# Shaping a minibinder against an AbiEi family antitoxin

The most distinctive residue at this site is a glycine, set between a methionine and an isoleucine at the start of a helix. Having no side chain, it leaves room in a nonpolar patch bordered by arginines. The target is a type IV toxin-antitoxin system AbiEi family antitoxin domain-containing protein from Mycobacteriales, possibly just one domain of it. All structures and binding changes here are computed, with nothing measured at the bench.

Target sequence: MGVYGTPLPAALAQVPLRTLRARDAASVYAHPRAELARLADRGVLHRVATGYYVVVPQDRVGRRWLPGLEAAAAGIASAIYGPDDAVLMGISAARLHGAIPRALATAVVAVPGQHRPIALSDRRAIVRFVQRDTNLLDVERVETPLGPVLVTTPE

Starting binder: ERDDDDDDDDDDGVSWNRQTDREIAREFAAAIQEAIQENGDPDPETLEKAERFYRQFMESFQNFPITDDDDDDDDD

Backbone model:
Amino acid sequence: MGVYGTPLPAALAQVPLRTLRARDAASVYAHPRAELARLADRGVLHRVATGYYVVVPQDRVGRRWLPGLEAAAAGIASAIYGPDDAVLMGISAARLHGAIPRALATAVVAVPGQHRPIALSDRRAIVRFVQRDTNLLDVERVETPLGPVLVTTPE
Amino acid sequence: ERDDDDDDDDDDGVSWNRQTDREIAREFAAAIQEAIQENGDPDPETLEKAERFYRQFMESFQNFPITDDDDDDDDD
Repeated sequence: MGVYGTPLPAALAQVPLRTLRARDAASVYAHPRAELARLADRGVLHRVATGYYVVVPQDRVGRRWLPGLEAAAAGIASAIYGPDDAVLMGISAARLHGAIPRALATAVVAVPGQHRPIALSDRRAIVRFVQRDTNLLDVERVETPLGPVLVTTPE
Repeated sequence: ERDDDDDDDDDDGVSWNRQTDREIAREFAAAIQEAIQENGDPDPETLEKAERFYRQFMESFQNFPITDDDDDDDDD
């Protein structure tokens, strides 16, 4: 029953990879930075980095919940460049395929432009971007709790 | 319009692409070496897979020449 859990507007609830920036909410809220911060205080959103929020799955609102590093990195890159232009690569692709057996402090995402690294605010980790022509990469989709992410294949 | 990822993250005249790729490759190679040197016996299949991703990363870098497309107007 979501009567008192006022639903997040559909435009925000349906963003790719559940990841959004304040500018993505400007069409919905007059003061998007303040509103997203308020939603994060209520556990409806999770601030993953300064300026970046993940829509918490409805069954996890009010619970301790943290997106996986690689999914969060793909979400951030997708918010900047679009979901088809954010491809997990390098050590992050290896991690998703089980080739690196331990948790990482760095995620690597291939994107079509240059971008400075983004430090996460919910853990000690950093997202690094590498510029690639993402249309030329051999990719596959891997499901995550945030949605499908694109990942390079080793083949 | 200077915002952009850049609200502030404008470069210092250094291409982020080249420096970042070198650092990532170095960190990736180090992670593979740590897996080899740990007291646990590294699974050969897992190590071979990691090396394939490393090689793919290096090949994709070699096939994408560094270009300077810094216009100051990026938008995120």

The binder has 76 residues, two helices and aspartate-rich ends. Each design is made from the current lead and compared with it, beginning with this sequence. Mutated positions always belong to the binder.

## Helix 1 and its surroundings

The first design changes D to W at position 3 and F to L at position 64, and ranks about the same. Neither residue at position 3 holds onto the target. In the loop after helix 2, F64 lies against target Q131 and R132, a contact the leucine gives up. The ring seems dispensable, though binder A35 also picks up target P101.

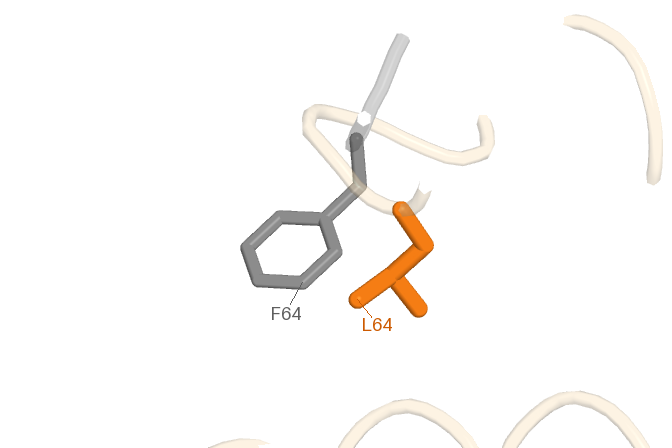
F to L at position 64, with the old binder overlaid on the new pose, old side chain gray and new orange; no target residue, blue in these close-ups, is near enough to draw. Here and below, any dashes link polar atoms that lie close in one sampled model; the discussion ignores those that don't recur across predictions.

With F to L at position 28 and A to I at position 31, the modelled interaction gets weaker. F28 in helix 1 covers target G90, I91 and A94, while A31 only grazes I91. The mutant has no reliable placement. Leucine may underfill the space over the glycine, or isoleucine may crowd its edge.

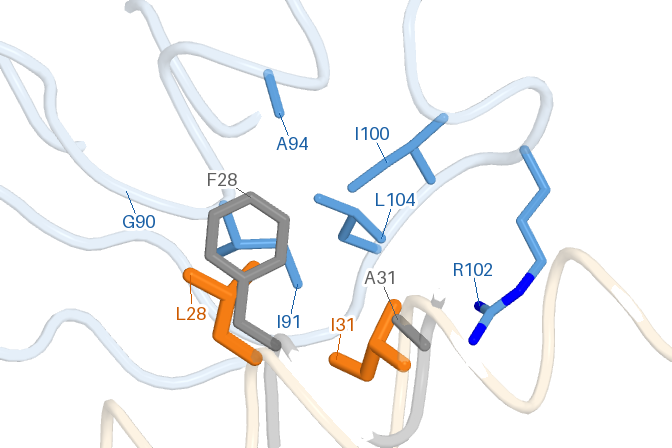
F to L at position 28 and A to I at position 31, near target G90, I91, A94 and I100.

Changing E to H at position 27 and E to D at position 34 leaves the ranking essentially level. These helix 1 glutamates pair with target R128 and R102, respectively. Histidine merely brushes target T106, and the shorter aspartate makes no lasting contact, so neither salt bridge looks essential.

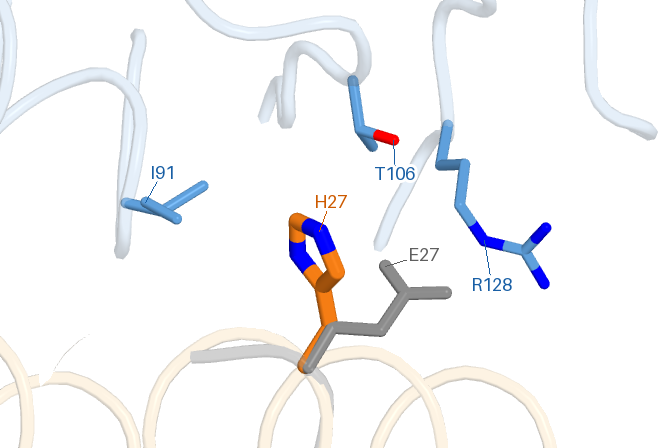
E to H at position 27, beside target I91, T106 and R128.

N to A at position 17, together with F to L at position 28, gives a poorer predicted binder. N17 in helix 1 only skims target Q114 and Q131, whereas F28 sits in the nonpolar patch. Again the binder cannot be placed with confidence. The shared leucine is the likelier cause, although it is never tested alone.

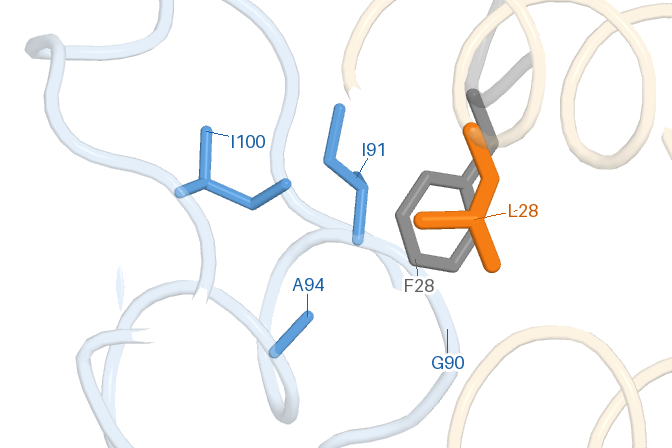
F to L at position 28, over target G90, I91, A94 and I100.

The calculation disfavors D to K at position 5 with E to P at position 27. D5 has no stable partner, and E27 pairs with target R128. Since histidine is tolerated at 27, the uncertain pose probably reflects proline disrupting helix 1 more than the missing charge.

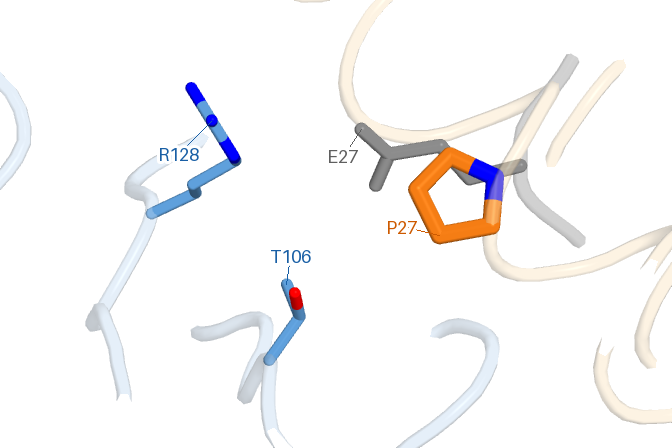
E to P at position 27, near target T106 and R128.

D to S at position 5 and I to T at position 24 make little difference to the ranking. Position 5 stays out of contact. I24 in helix 1 rests on target V108 and R128, and threonine rests on V108 and V130. Its branched shape and methyl group plausibly preserve enough packing against these strands.

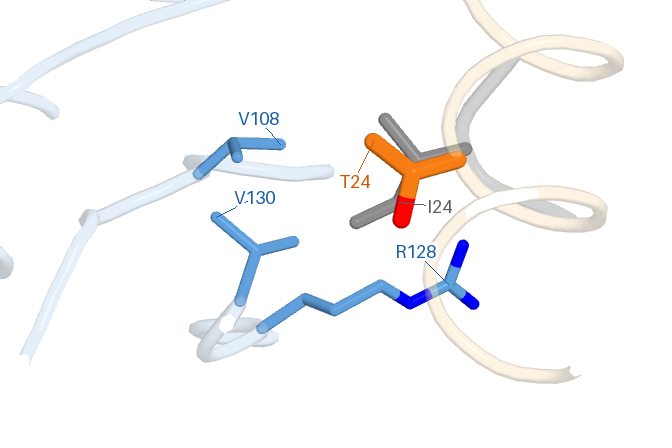
I to T at position 24, against target V108, R128 and V130.

A design with E to N at position 23 and D to S at position 69 also ranks about even. Asparagine drops the salt bridge from helix 1 to target R128, and position 69 in the tail stays free. Exposed ion pairs compete with water, which may explain the small cost. The starting sequence remains the current lead.

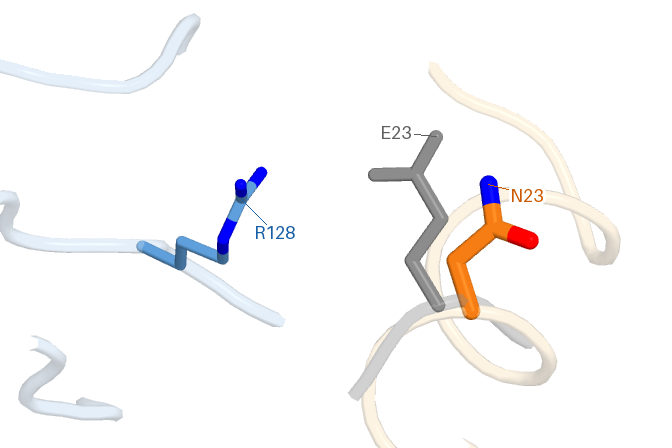
E to N at position 23, beside target R128.

## Helix 2 and the tail

Q to K at position 56 with F to N at position 64 ranks better. Q56 in helix 2 hydrogen bonds to target T152 and the T153 backbone. Lysine instead reaches the acidic target D138 and lies along P154. N64 keeps the contact with target R132 and adds a hydrogen bond to the Q131 backbone. Either polar match could help, and both are carried forward.

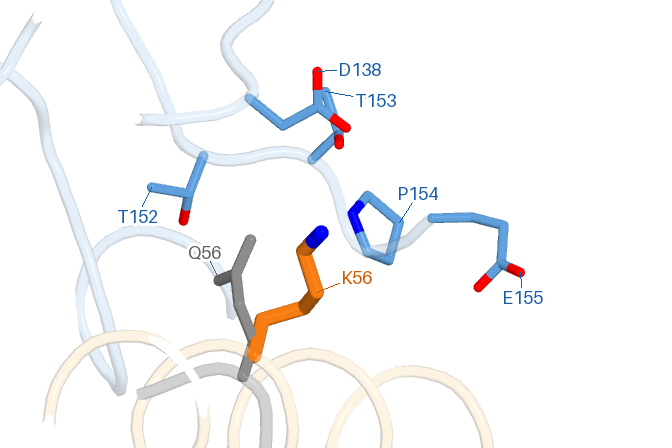
Q to K at position 56, among target D138, T152, P154 and E155.

F to T at position 28 and F to N at position 61 yield a far poorer predicted binder, with no dependable pose. F61 in helix 2 has only a glancing contact with target R132, while F28 covers G90, I91 and A94. Small, polar threonine probably leaves that patch poorly filled, though asparagine may also unsettle the binder.

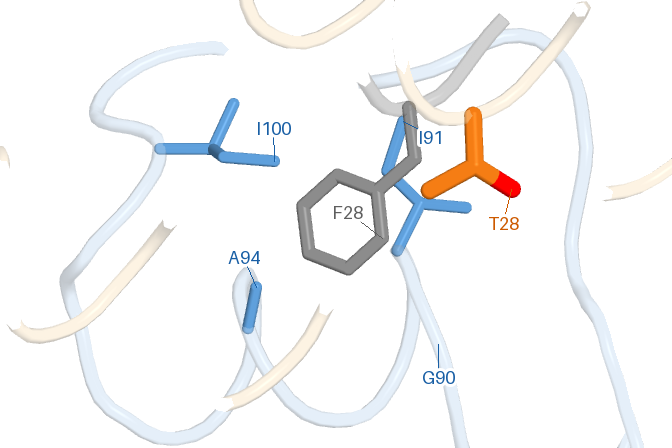
F to T at position 28, facing target G90, I91, A94 and I100.

The calculation favors F to M at position 61 with D to V at position 70, and this becomes the current lead. Methionine grazes target R132 just as phenylalanine does, and position 70 stays unengaged, so their contacts do not explain the gain. Elsewhere, binder K49 recovers a hydrogen bond to the target H97 backbone that the previous lead lacks.

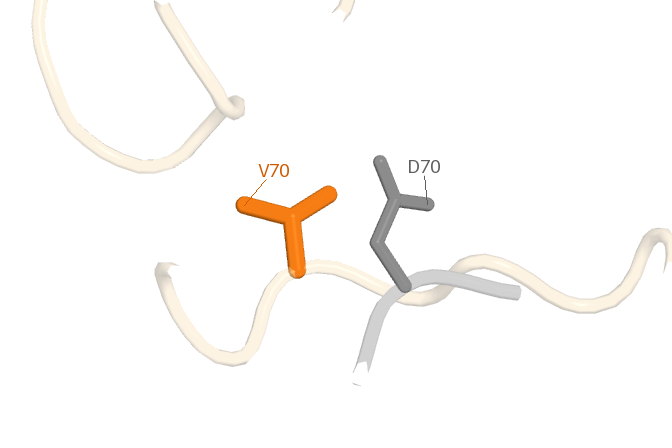
D to V at position 70, with the old binder overlaid on the new pose and no target residue close enough to draw.

## The faces of both helices

After G to R at position 13 and E to L at position 27, the modelled interaction gets stronger. Position 13 makes no persistent contact before or after, though arginine generally suits a helix better than glycine. Position 27 trades its salt bridge with target R128 for packing on T106, whose methyl group may suit leucine. The pose also shifts, and binder N17 hydrogen bonds to target Q114. Both mutations stay, with the credit unresolved.

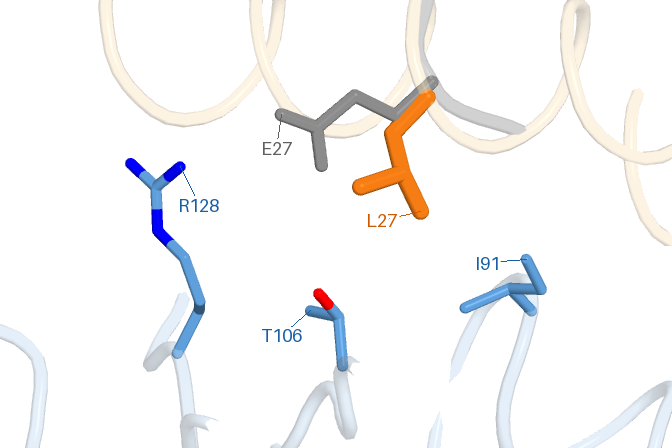
E to L at position 27, near target I91, T106 and R128.

I to D at position 24 plus S to I at position 60 ranks far worse. In the current lead, I24 sits on target V108, and S60 in helix 2 hydrogen bonds to target R132. Unlike threonine, aspartate brings a charge to the valine, while isoleucine removes the serine hydroxyl and adds bulk. Either could account for the failure to dock convincingly.

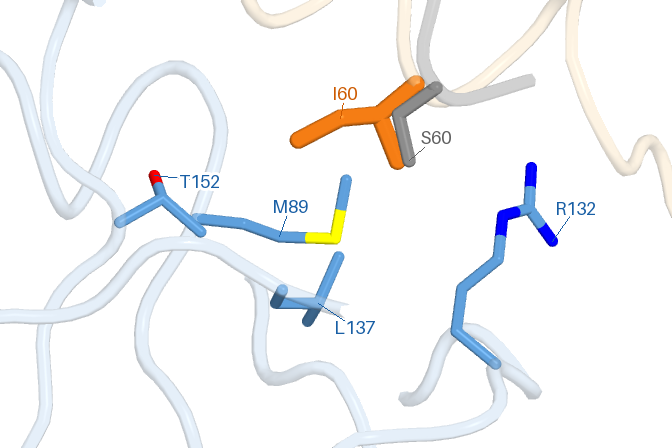
S to I at position 60, near target M89, R132, L137 and T152.

Combining F to V at position 28 with N to E at position 64 is heavily disfavored by the calculation. No trustworthy pose emerges. Valine is probably too short to replace the ring over target G90, and glutamate lacks the amide donor that N64 can offer the target Q131 backbone.

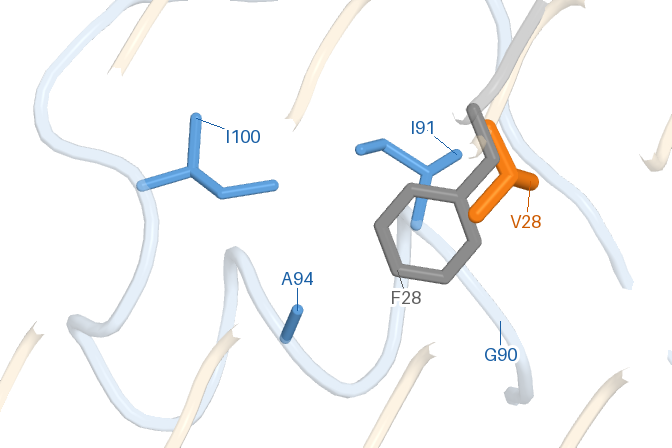
F to V at position 28, over target G90, I91, A94 and I100.

The modelled interaction also gets much weaker with D to V at position 21 and F to H at position 57. D21 in helix 1 pairs with target R132, and F57 in helix 2 covers target M89, G90 and V130. The mutant's placement is uncertain. Losing the acid could matter, as could putting a polar ring on that greasy surface.

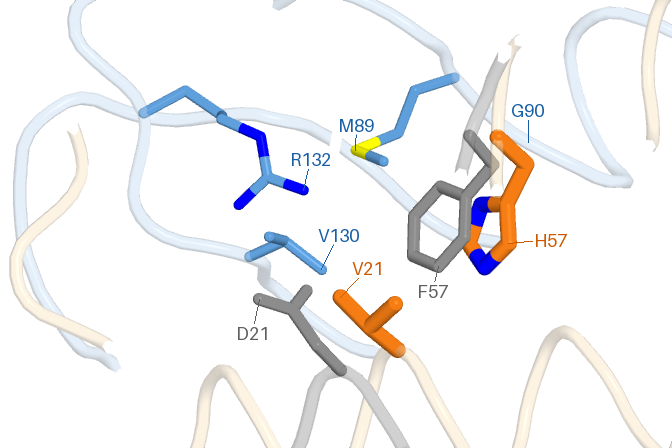
F to H at position 57 and D to V at position 21, near target M89, G90, V130 and R132.

## The target's A99 and R132 loops

T to K at position 46 and K to T at position 49 leave predicted binding roughly unchanged. Both helix 2 positions still touch target A99, although threonine gives up the hydrogen bond from K49 to the target H97 backbone. That bond appears expendable, and the current lead stands.

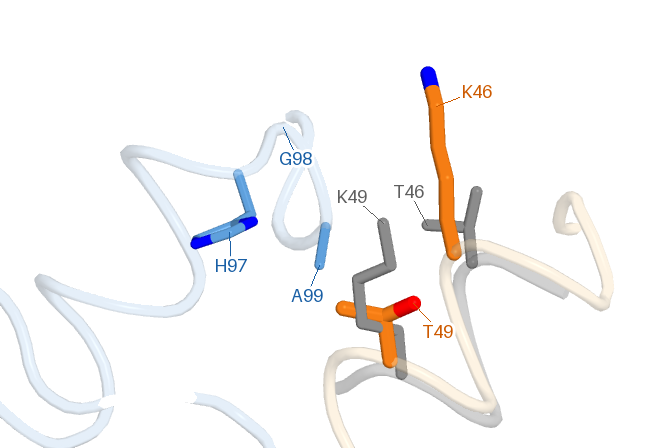
T to K at position 46 and K to T at position 49, beside target H97, G98 and A99.

P to Y at position 42 with K to L at position 49 makes a better predicted binder. P42, in the loop between the helices, has no regular partner, but tyrosine hydrogen bonds to the target A99 backbone and leans on P101. Leucine loses the bond to target H97, keeps A99 and adds P154. Both seem suited to this alanine- and proline-lined edge, and both are kept. Binder R13 now engages target Q114 as well.

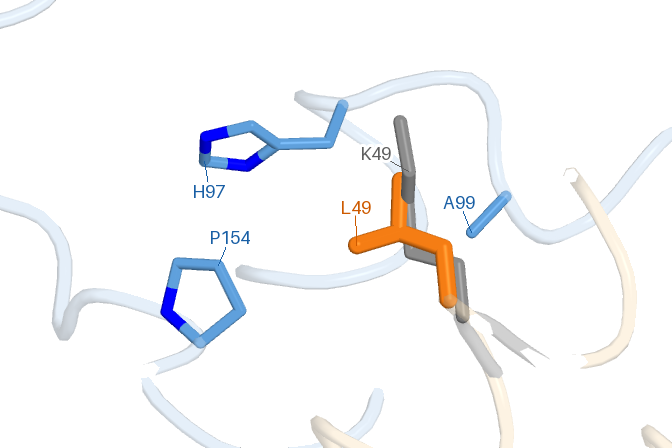
K to L at position 49, among target H97, A99 and P154.

N to E at position 64 and I to K at position 66 rank worse. Glutamate forms a salt bridge with target R132 but gives up the hydrogen bond to the Q131 backbone. I66 in the tail rests on both residues, whereas lysine makes no sustained contact, perhaps repelled by the arginine. The new ion pair apparently cannot offset the losses.

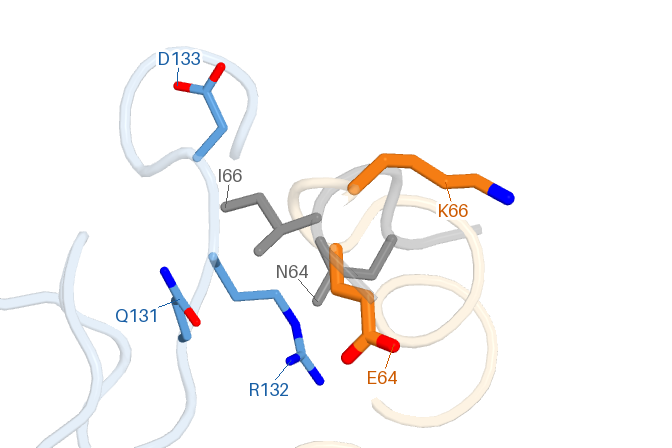
N to E at position 64 and I to K at position 66, near target Q131, R132 and D133.

## The whole interface

The best design carries R13, L27, Y42, L49, K56, M61, N64 and V70. It ranks far better than the start, and its interface is predicted with confidence.

Final binder: ERDDDDDDDDDDRVSWNRQTDREIARLFAAAIQEAIQENGDYDPETLELAERFYRKFMESMQNNPITDDVDDDDDD

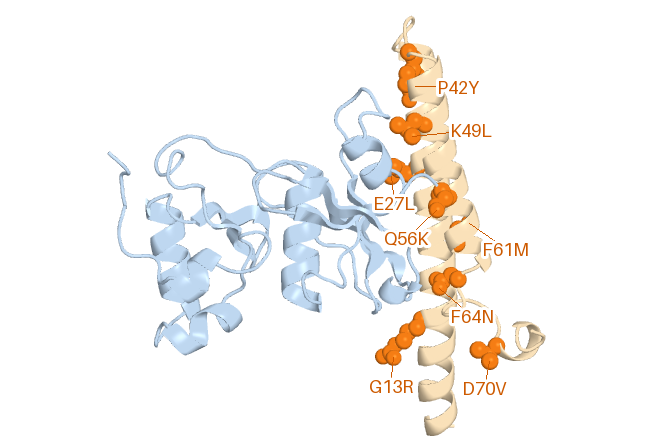
The final complex, with the target pale blue, the binder pale orange and side chains that differ from the start as orange spheres.

The predictions favor a nonpolar center, with binder F28 and F57 around target G90 and binder F53 on target A93, A94 and H97. Every design that shrinks F28 ranks worse, though each carries a second mutation and F53 is never varied. Along the target's strands, the calculation accepts isoleucine or threonine at binder position 24, and favors a design with leucine at 27. Binder Y42 and L49 suit the edge formed by target A99, P101 and P154.

Around target Q131 and R132, the favored binder has an acid at 21, small hydrogen-bonding side chains at 60 and 64, and a nonpolar one at 66. Its K56 ends up against target P154 and E155, while the salt bridges to target R102 and R128 look negotiable. With the caveat that mutations come in pairs, the predictions argue against smaller residues at 28, a polar ring at 57, charge at 24 or 66, bulk at 60, glutamate at 64 and proline within helix 1.